Variants of a nanobody designed against adenosylmethionine decarboxylase

The target was adenosylmethionine decarboxylase, an enzyme of polyamine biosynthesis, from Alphaproteobacteria. The site combined a helical surface with neighbouring strands and loops, and presented both hydrophobic and charged side chains.

Target sequence: MPPAQPQPLPAPGPAGVQLVIELRGGEGLDDAARIEQAFRDCVAACGARLLHLHTHRFSPQGVTGVAVLAESHITVHTWPEHGYAAFDIFMCGAADPWRAVPVLRRAFATEDVAVTELRRGPA

Starting nanobody (VHH) sequence: QLQLVESGGGLVQAGGSMRLSCAASGFVRIQSAGWHRQAPGKQRELVAKIIDDLTYYDDSVKGRFTISRDNTKNTVYLQMNSLKVEDTAVYYCAATTLYDGEMDEYWGQGTQVTVSS

Structure prediction before any mutation:
Amino acid sequence: MPPAQPQPLPAPGPAGVQLVIELRGGEGLDDAARIEQAFRDCVAACGARLLHLHTHRFSPQGVTGVAVLAESHITVHTWPEHGYAAFDIFMCGAADPWRAVPVLRRAFATEDVAVTELRRGPA
Amino acid sequence: QLQLVESGGGLVQAGGSMRLSCAASGFVRIQSAGWHRQAPGKQRELVAKIIDDLTYYDDSVKGRFTISRDNTKNTVYLQMNSLKVEDTAVYYCAATTLYDGEMDEYWGQGTQVTVSS
Repeated sequence: MPPAQPQPLPAPGPAGVQLVIELRGGEGLDDAARIEQAFRDCVAACGARLLHLHTHRFSPQGVTGVAVLAESHITVHTWPEHGYAAFDIFMCGAADPWRAVPVLRRAFATEDVAVTELRRGPA
Repeated sequence: QLQLVESGGGLVQAGGSMRLSCAASGFVRIQSAGWHRQAPGKQRELVAKIIDDLTYYDDSVKGRFTISRDNTKNTVYLQMNSLKVEDTAVYYCAATTLYDGEMDEYWGQGTQVTVSS
């Protein structure tokens, strides 16, 4: 074997990975405390650091929320009447947002989680 | 550091099958892995992802492609069945780590897959 081979072509510049997540058939989507715990669990699983967390409950139901991270953010908006939540997970650096997907499935008791990955950055 | 080496590409007739392998070197624990592809004139796009035992596929390959991993060999596979001319692309393996403090995604050099009609 020849000596150490050159590294694969590097990705251009620092890149962020955004997961757009459609969560369907979920339980606990009107429970702000459960949603906040899910954010904390997602942050830990992804290797990210939580800076600030805020949720707002709507009448008659529904929750919107944001977790501000050293690595960017997680957001959610829920429609409990439809069993649906729209999550957005954007992370850069060493954090891995895909690790949140199993956490969300468990936290809201559903296997119906569809994910779209977007890669974003200055280049 | 982590190095990823793809293998298994080549020429195959439409309707055929092919298996790609991605071998990872080093002592770094892989948190997630995936396959991307880039067709001529197109942007690189995710084909399949594996996180623990969960898998995700682009709609264009569902039912035809299967991603898997063998942790004892530190290797990720992509089984491609019922291949179409549209699957022609350079296929790249990518993997991420959770704890190394560096840019967290590694890419292989790519392997060409050509599907002839």

Residues were numbered sequentially along each chain, without an antibody numbering scheme. All structures and binding effects were computed, and none was measured.

In the starting model, binder residues L46, K49, I51 and Y56 surrounded target W98, while binder L54 lay against target P102 and R105. Binder S32 and T96 hydrogen-bonded to target D96, and binder D52 and E105 formed salt bridges with target R99 and R119, respectively.

1. When Y56F and T96H were introduced, the predicted result was a large improvement in binding. In CDR2, F56 kept the tyrosine's contacts with target W98, V101 and V115, a nonpolar patch that may suit a ring without a hydroxyl. In CDR3, H96 rested against target D96 in place of the threonine's hydrogen bond, and binder M103 also reached that aspartate. Neither mutation could be credited alone, and both were carried forward.

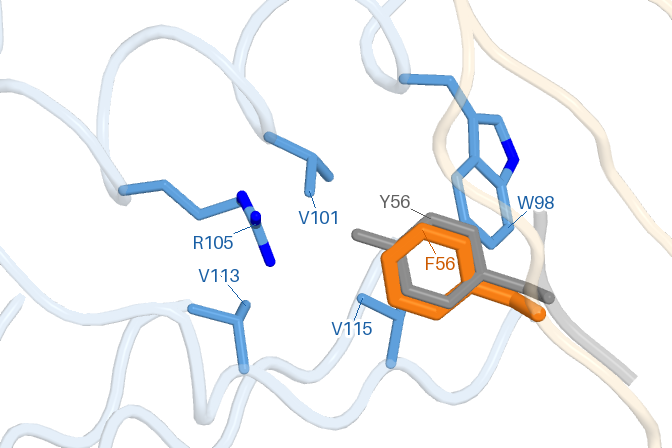
Y56F near target W98, V101 and V115, with the old side chain in gray, the new one in orange and target residues in blue. Throughout, dashed lines are the polar contacts of just the one model drawn; some don't hold up in repeat predictions, and the text doesn't count them.

2. The binder was changed by R29N, and predicted binding rose above that of the best design so far. Neither arginine nor asparagine made a persistent target contact from this CDR1 position, so the contacts did not explain the gain. The mutation was retained.

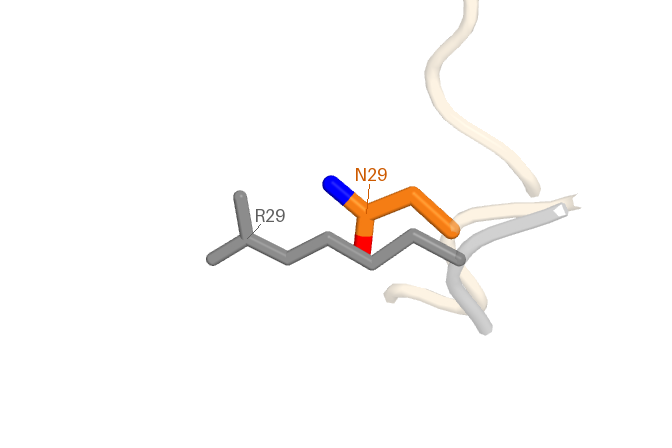
R29N, with no target residue near enough to be drawn.

3. The H96Y variant's computed affinity was lower than that of the best design so far. Both rings lay against target D96 and hydrogen-bonded to the backbone of target A95. Tyrosine added packing against that alanine, but binder M103 lost its contact with target D96. The larger ring may have crowded this part of CDR3, and histidine was kept.

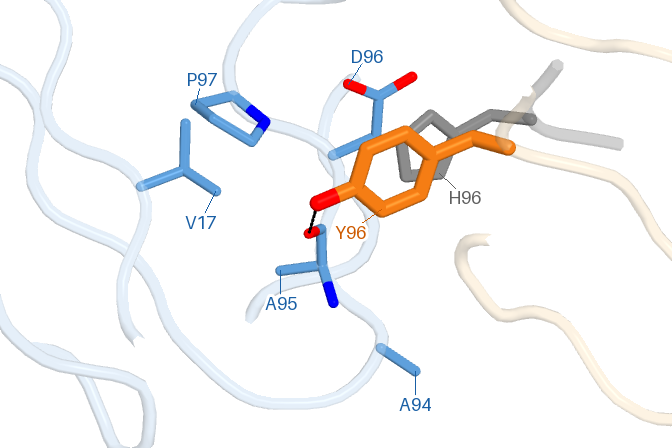
H96Y beside target A94, A95, D96 and P97.

4. The pair I51V and D104Y was predicted to be affinity-enhancing. In CDR2, the smaller valine preserved the isoleucine's contacts with target W98, R99 and P102. In CDR3, D104 had only grazed target A94, and Y104 brushed both that residue and target P6. The binder shifted, and its Y106 came to lie against target P6. An altered fit may have helped, but the two contributions were not separated. Both mutations were carried forward.

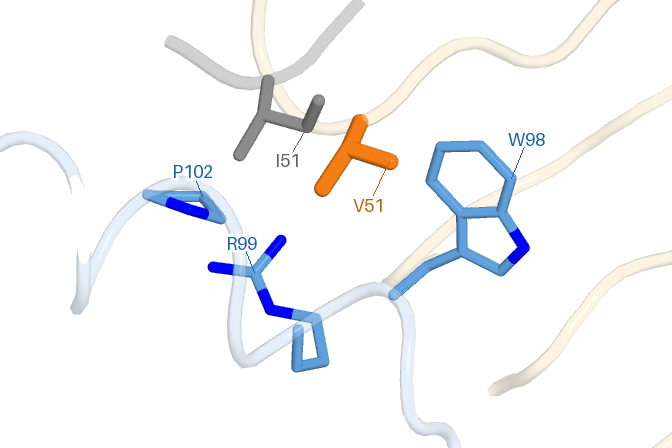
I51V beside target W98, R99 and P102.

5. Y99A with D100G appeared to have essentially no effect on predicted binding. Alanine gave up the packing of CDR3 residue Y99 against target P3, while binder position 100 had no lasting contact before or after. Binder Y106 also parted from target P6. These contacts with the target's proline-rich N-terminal segment seemed to contribute little, and neither mutation was kept.

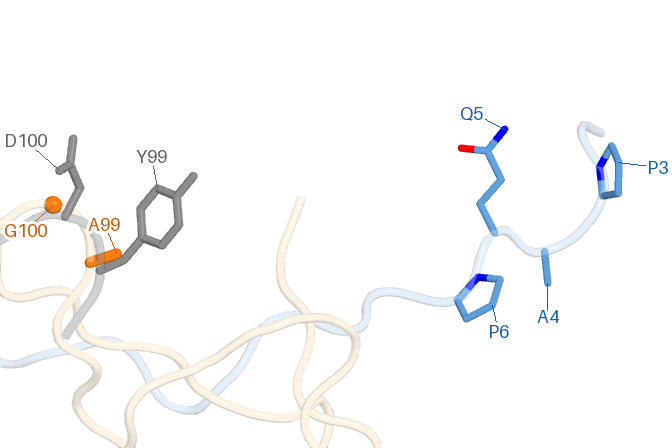
Y99A and D100G near target P3, A4, Q5 and P6.

6. When Y99L was introduced, the computed verdict was little or no change from the best design so far. Leucine, although hydrophobic, did not maintain the tyrosine's contact with target P3. Aromatic rings often stack well on proline, but this single mutation suggested that the pairing was dispensable here. The round 4 design remained the reference.

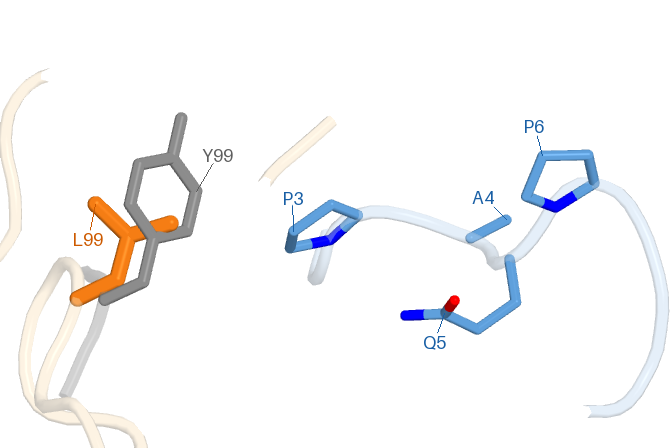
Y99L near target P3, A4, Q5 and P6.

7. The binder was changed by D52S, and a large predicted impairment followed. The CDR2 aspartate's salt bridge with target R99 became a hydrogen bond from serine, and binder Q31 stopped packing against the same arginine. A neutral hydroxyl was apparently a poor substitute for a carboxylate opposite this positive charge. D52 was retained.

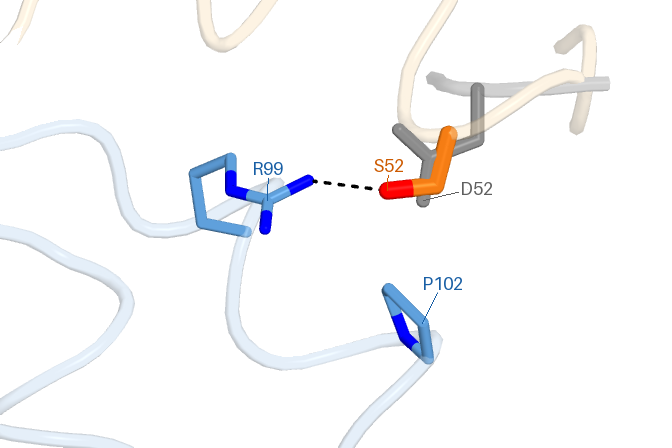
D52S beside target R99 and P102.

8. The modelled affinity of the variant carrying S32K and F56M was far lower than that of the best design so far. In CDR1, S32 had hydrogen-bonded to target D96, and in CDR2, F56 had covered target W98, V101 and V115. The variant could not be placed reliably, so its contacts were unknown. A long lysine in a serine's space, the loss of a flat ring, or both could have been responsible. The pair was discarded.

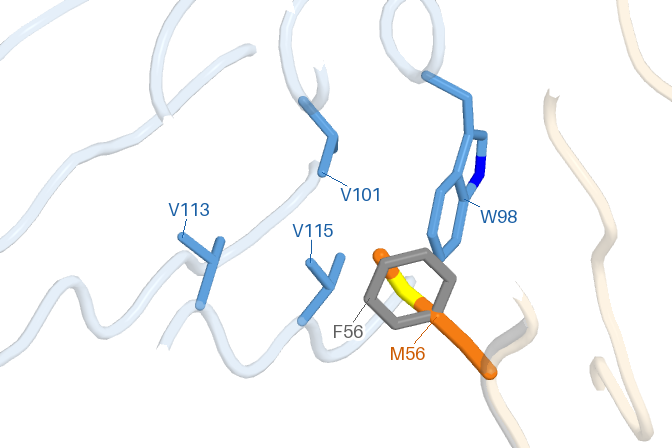
F56M, overlaid on the earlier design's pose, with target W98, V101, V113 and V115.

9. Y99S with Y104K was predicted to be roughly affinity-neutral. Serine lost the contact with target P3, and lysine kept a glancing contact with target A94 but none with target P6. The binder moved, and its Y106 also left that proline. This side of CDR3 again seemed tolerant, but the mutations were not adopted.

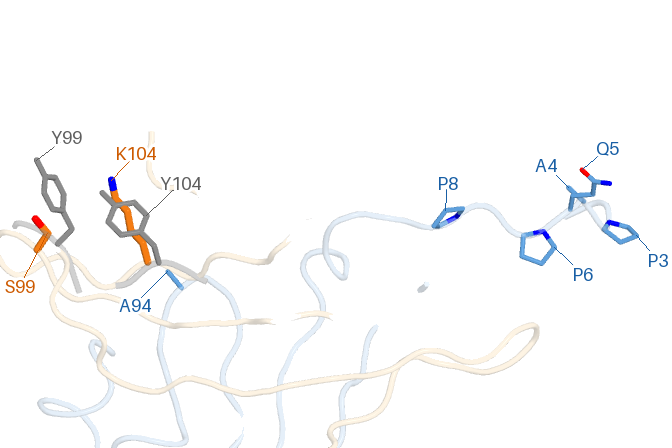
Y99S and Y104K near target P3, P6, P8 and A94.

10. H96N with Y104F appeared to impair predicted binding severely. Binder H96 had engaged target D96 and the backbone of target A95, whereas binder Y104 had only skimmed target P6 and A94. No dependable binding geometry emerged for the variant. The histidine's closer involvement made its loss the likelier cause, although this round did not isolate it. Neither mutation was kept.

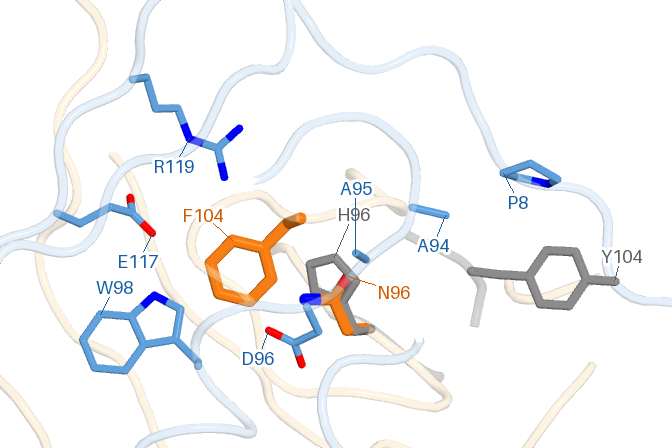
Y104F and H96N, overlaid on the earlier design's pose, with target residues including P8, A94, A95 and D96.

11. When F56W and Y99M were introduced, the prediction was weaker binding. Tryptophan still met target W98, but traded packing against target V101 and V115 for a hydrogen bond to the latter's backbone. Methionine did not hold the contact with target P3. Elsewhere, binder R44 gained a backbone hydrogen bond with target R119, binder K49 formed a salt bridge with target D96, and binder M103 moved from target D96 to G47. Binder Q31 and Y106 lost their packing against target R99 and P6, respectively. Since other replacements of binder Y99 had been tolerated, the bulky indole was the more plausible cause, and the new polar contacts seemingly did not compensate. The pair was set aside.

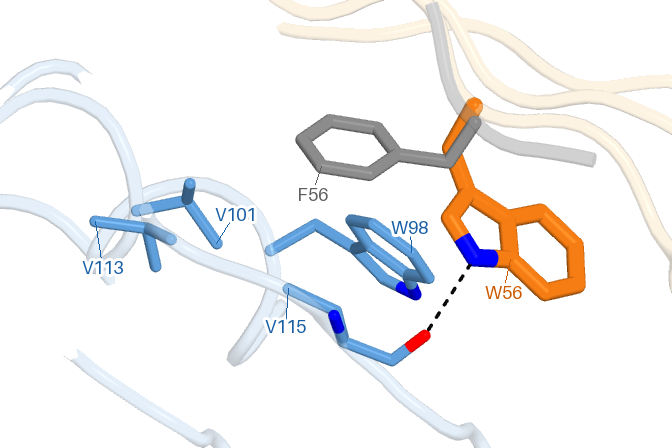
F56W beside target W98, V101, V113 and V115.

12. The binder was changed by Q31L, and predicted binding declined. This CDR1 position kept its backbone hydrogen bond with target R99, but leucine did not lie along the arginine as glutamine had. Binder Y106 also lost target P6, as it had in some neutral variants. The longer, polar glutamine probably fitted the arginine better than a branched hydrocarbon did, and it was retained.

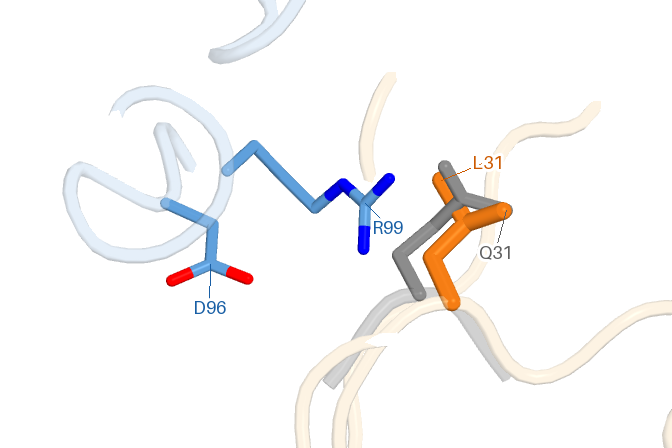
Q31L beside target D96 and R99.

13. With D52W and H96N, the expected affinity was far below that of the best design so far. The mutations removed both the charge that paired with target R99 and the ring that met target A95 and D96. The variant's placement was too uncertain to assign new contacts. Either loss might have sufficed, and neither mutation was carried forward.

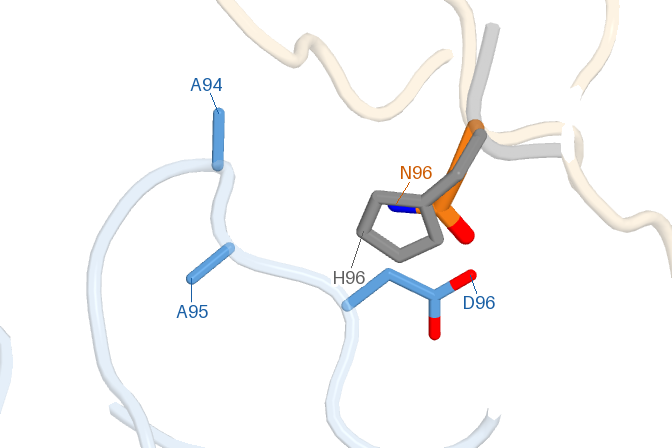
H96N beside target A94, A95 and D96.

14. H96K was classed by the prediction as affinity-reducing. Lysine kept the histidine's contact with target D96 and its hydrogen bond to the backbone of target A95, and added another to that of target A94. Despite its positive charge, it formed no salt bridge with the aspartate. A compact ring may have suited this target loop better than a flexible chain, though the contacts alone did not explain the decline. Histidine stayed.

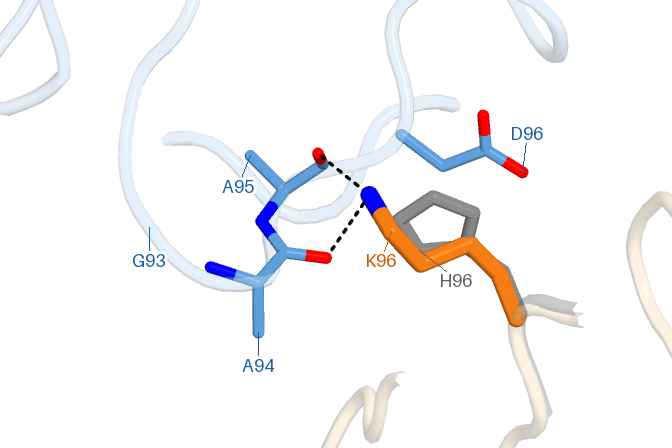
H96K beside target G93, A94, A95 and D96.

15. D52Y appeared to weaken modelled binding greatly. It replaced the acidic partner of target R99 with a large neutral ring, and no reliable arrangement of the complex was obtained. Together with the serine result, this pointed to a need for negative charge, with bulk as a possible further penalty. The mutation was rejected.

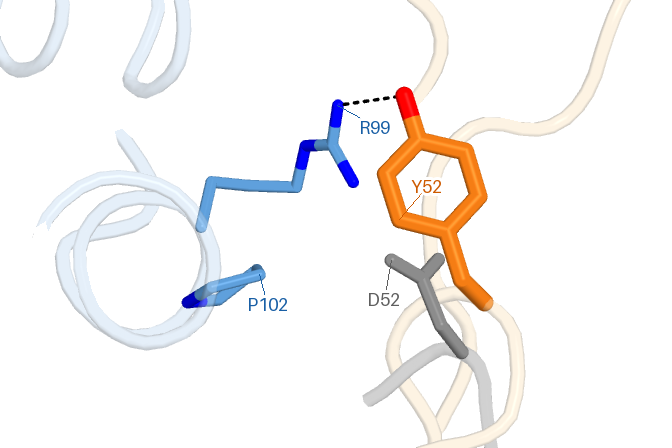
D52Y beside target R99 and P102.

16. D52P with Y104R was predicted to be strongly affinity-reducing. Proline touched target R99 but could form no salt bridge, while arginine kept only the faint contact with target A94. The binder shifted: its K49 paired with target D96, its L54 moved from target R105 to V101, and its F56 lost target V101 and V115. The missing charge plausibly unsettled CDR2, although proline's backbone constraint or the second mutation could have contributed. Neither was kept.

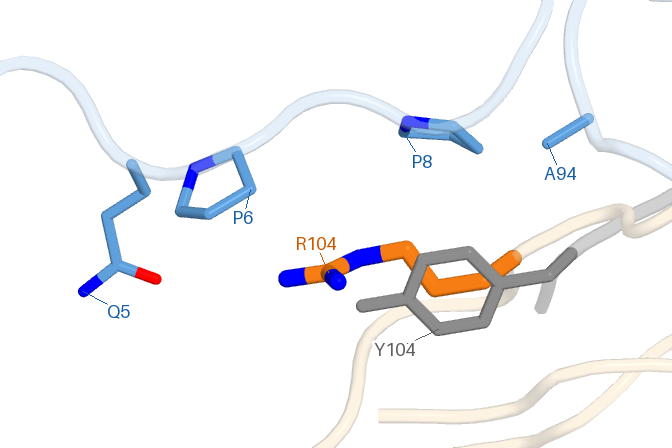
Y104R near target Q5, P6, P8 and A94.

The best design overall was that of round 4, carrying R29N, I51V, Y56F, T96H and D104Y. It was predicted to bind far better than the starting nanobody, and its interface was modelled with confidence.

Final sequence: QLQLVESGGGLVQAGGSMRLSCAASGFVNIQSAGWHRQAPGKQRELVAKIVDDLTFYDDSVKGRFTISRDNTKNTVYLQMNSLKVEDTAVYYCAAHTLYDGEMYEYWGQGTQVTVSS

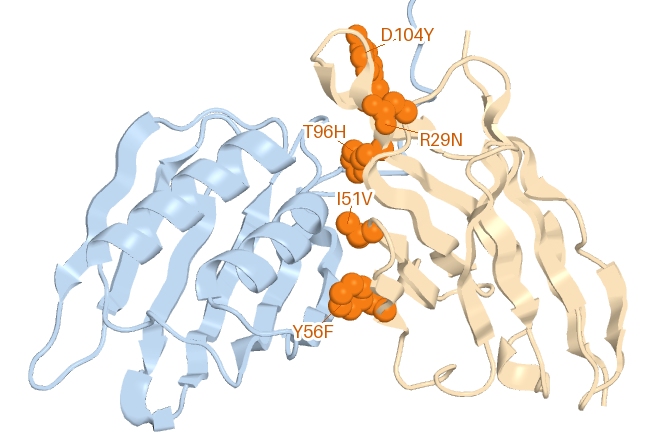
The whole final complex, with the target in pale blue, the binder in pale orange and side chains that differ from the start as orange spheres.

The predictions favored a binder that covered the hydrophobic surface around target W98 and paired with the charges beside it. The clearest preference was for aspartate at binder position 52, opposite target R99, with glutamine at binder position 31 lying along the same arginine. Phenylalanine at binder position 56 and valine at 51 belonged to the best combination, though neither was tested alone. At binder position 96, histidine suited the target's A95 and D96 loop better than tyrosine or lysine.

The favored interface also included binder S32 at target D96, binder H36 and L46 at target E117, binder L54 at target P102 and R105, and binder E105 and W107 at target R119, none of them varied individually. Binder positions 99, 100 and 104 seemed more permissive, and asparagine was preferred to arginine at 29 without an evident contact. The predictions argued against removing the charge at binder position 52 or placing leucine at 31. Less directly, from paired mutations, they also disfavored lysine at 32, asparagine at 96, and methionine or tryptophan at 56.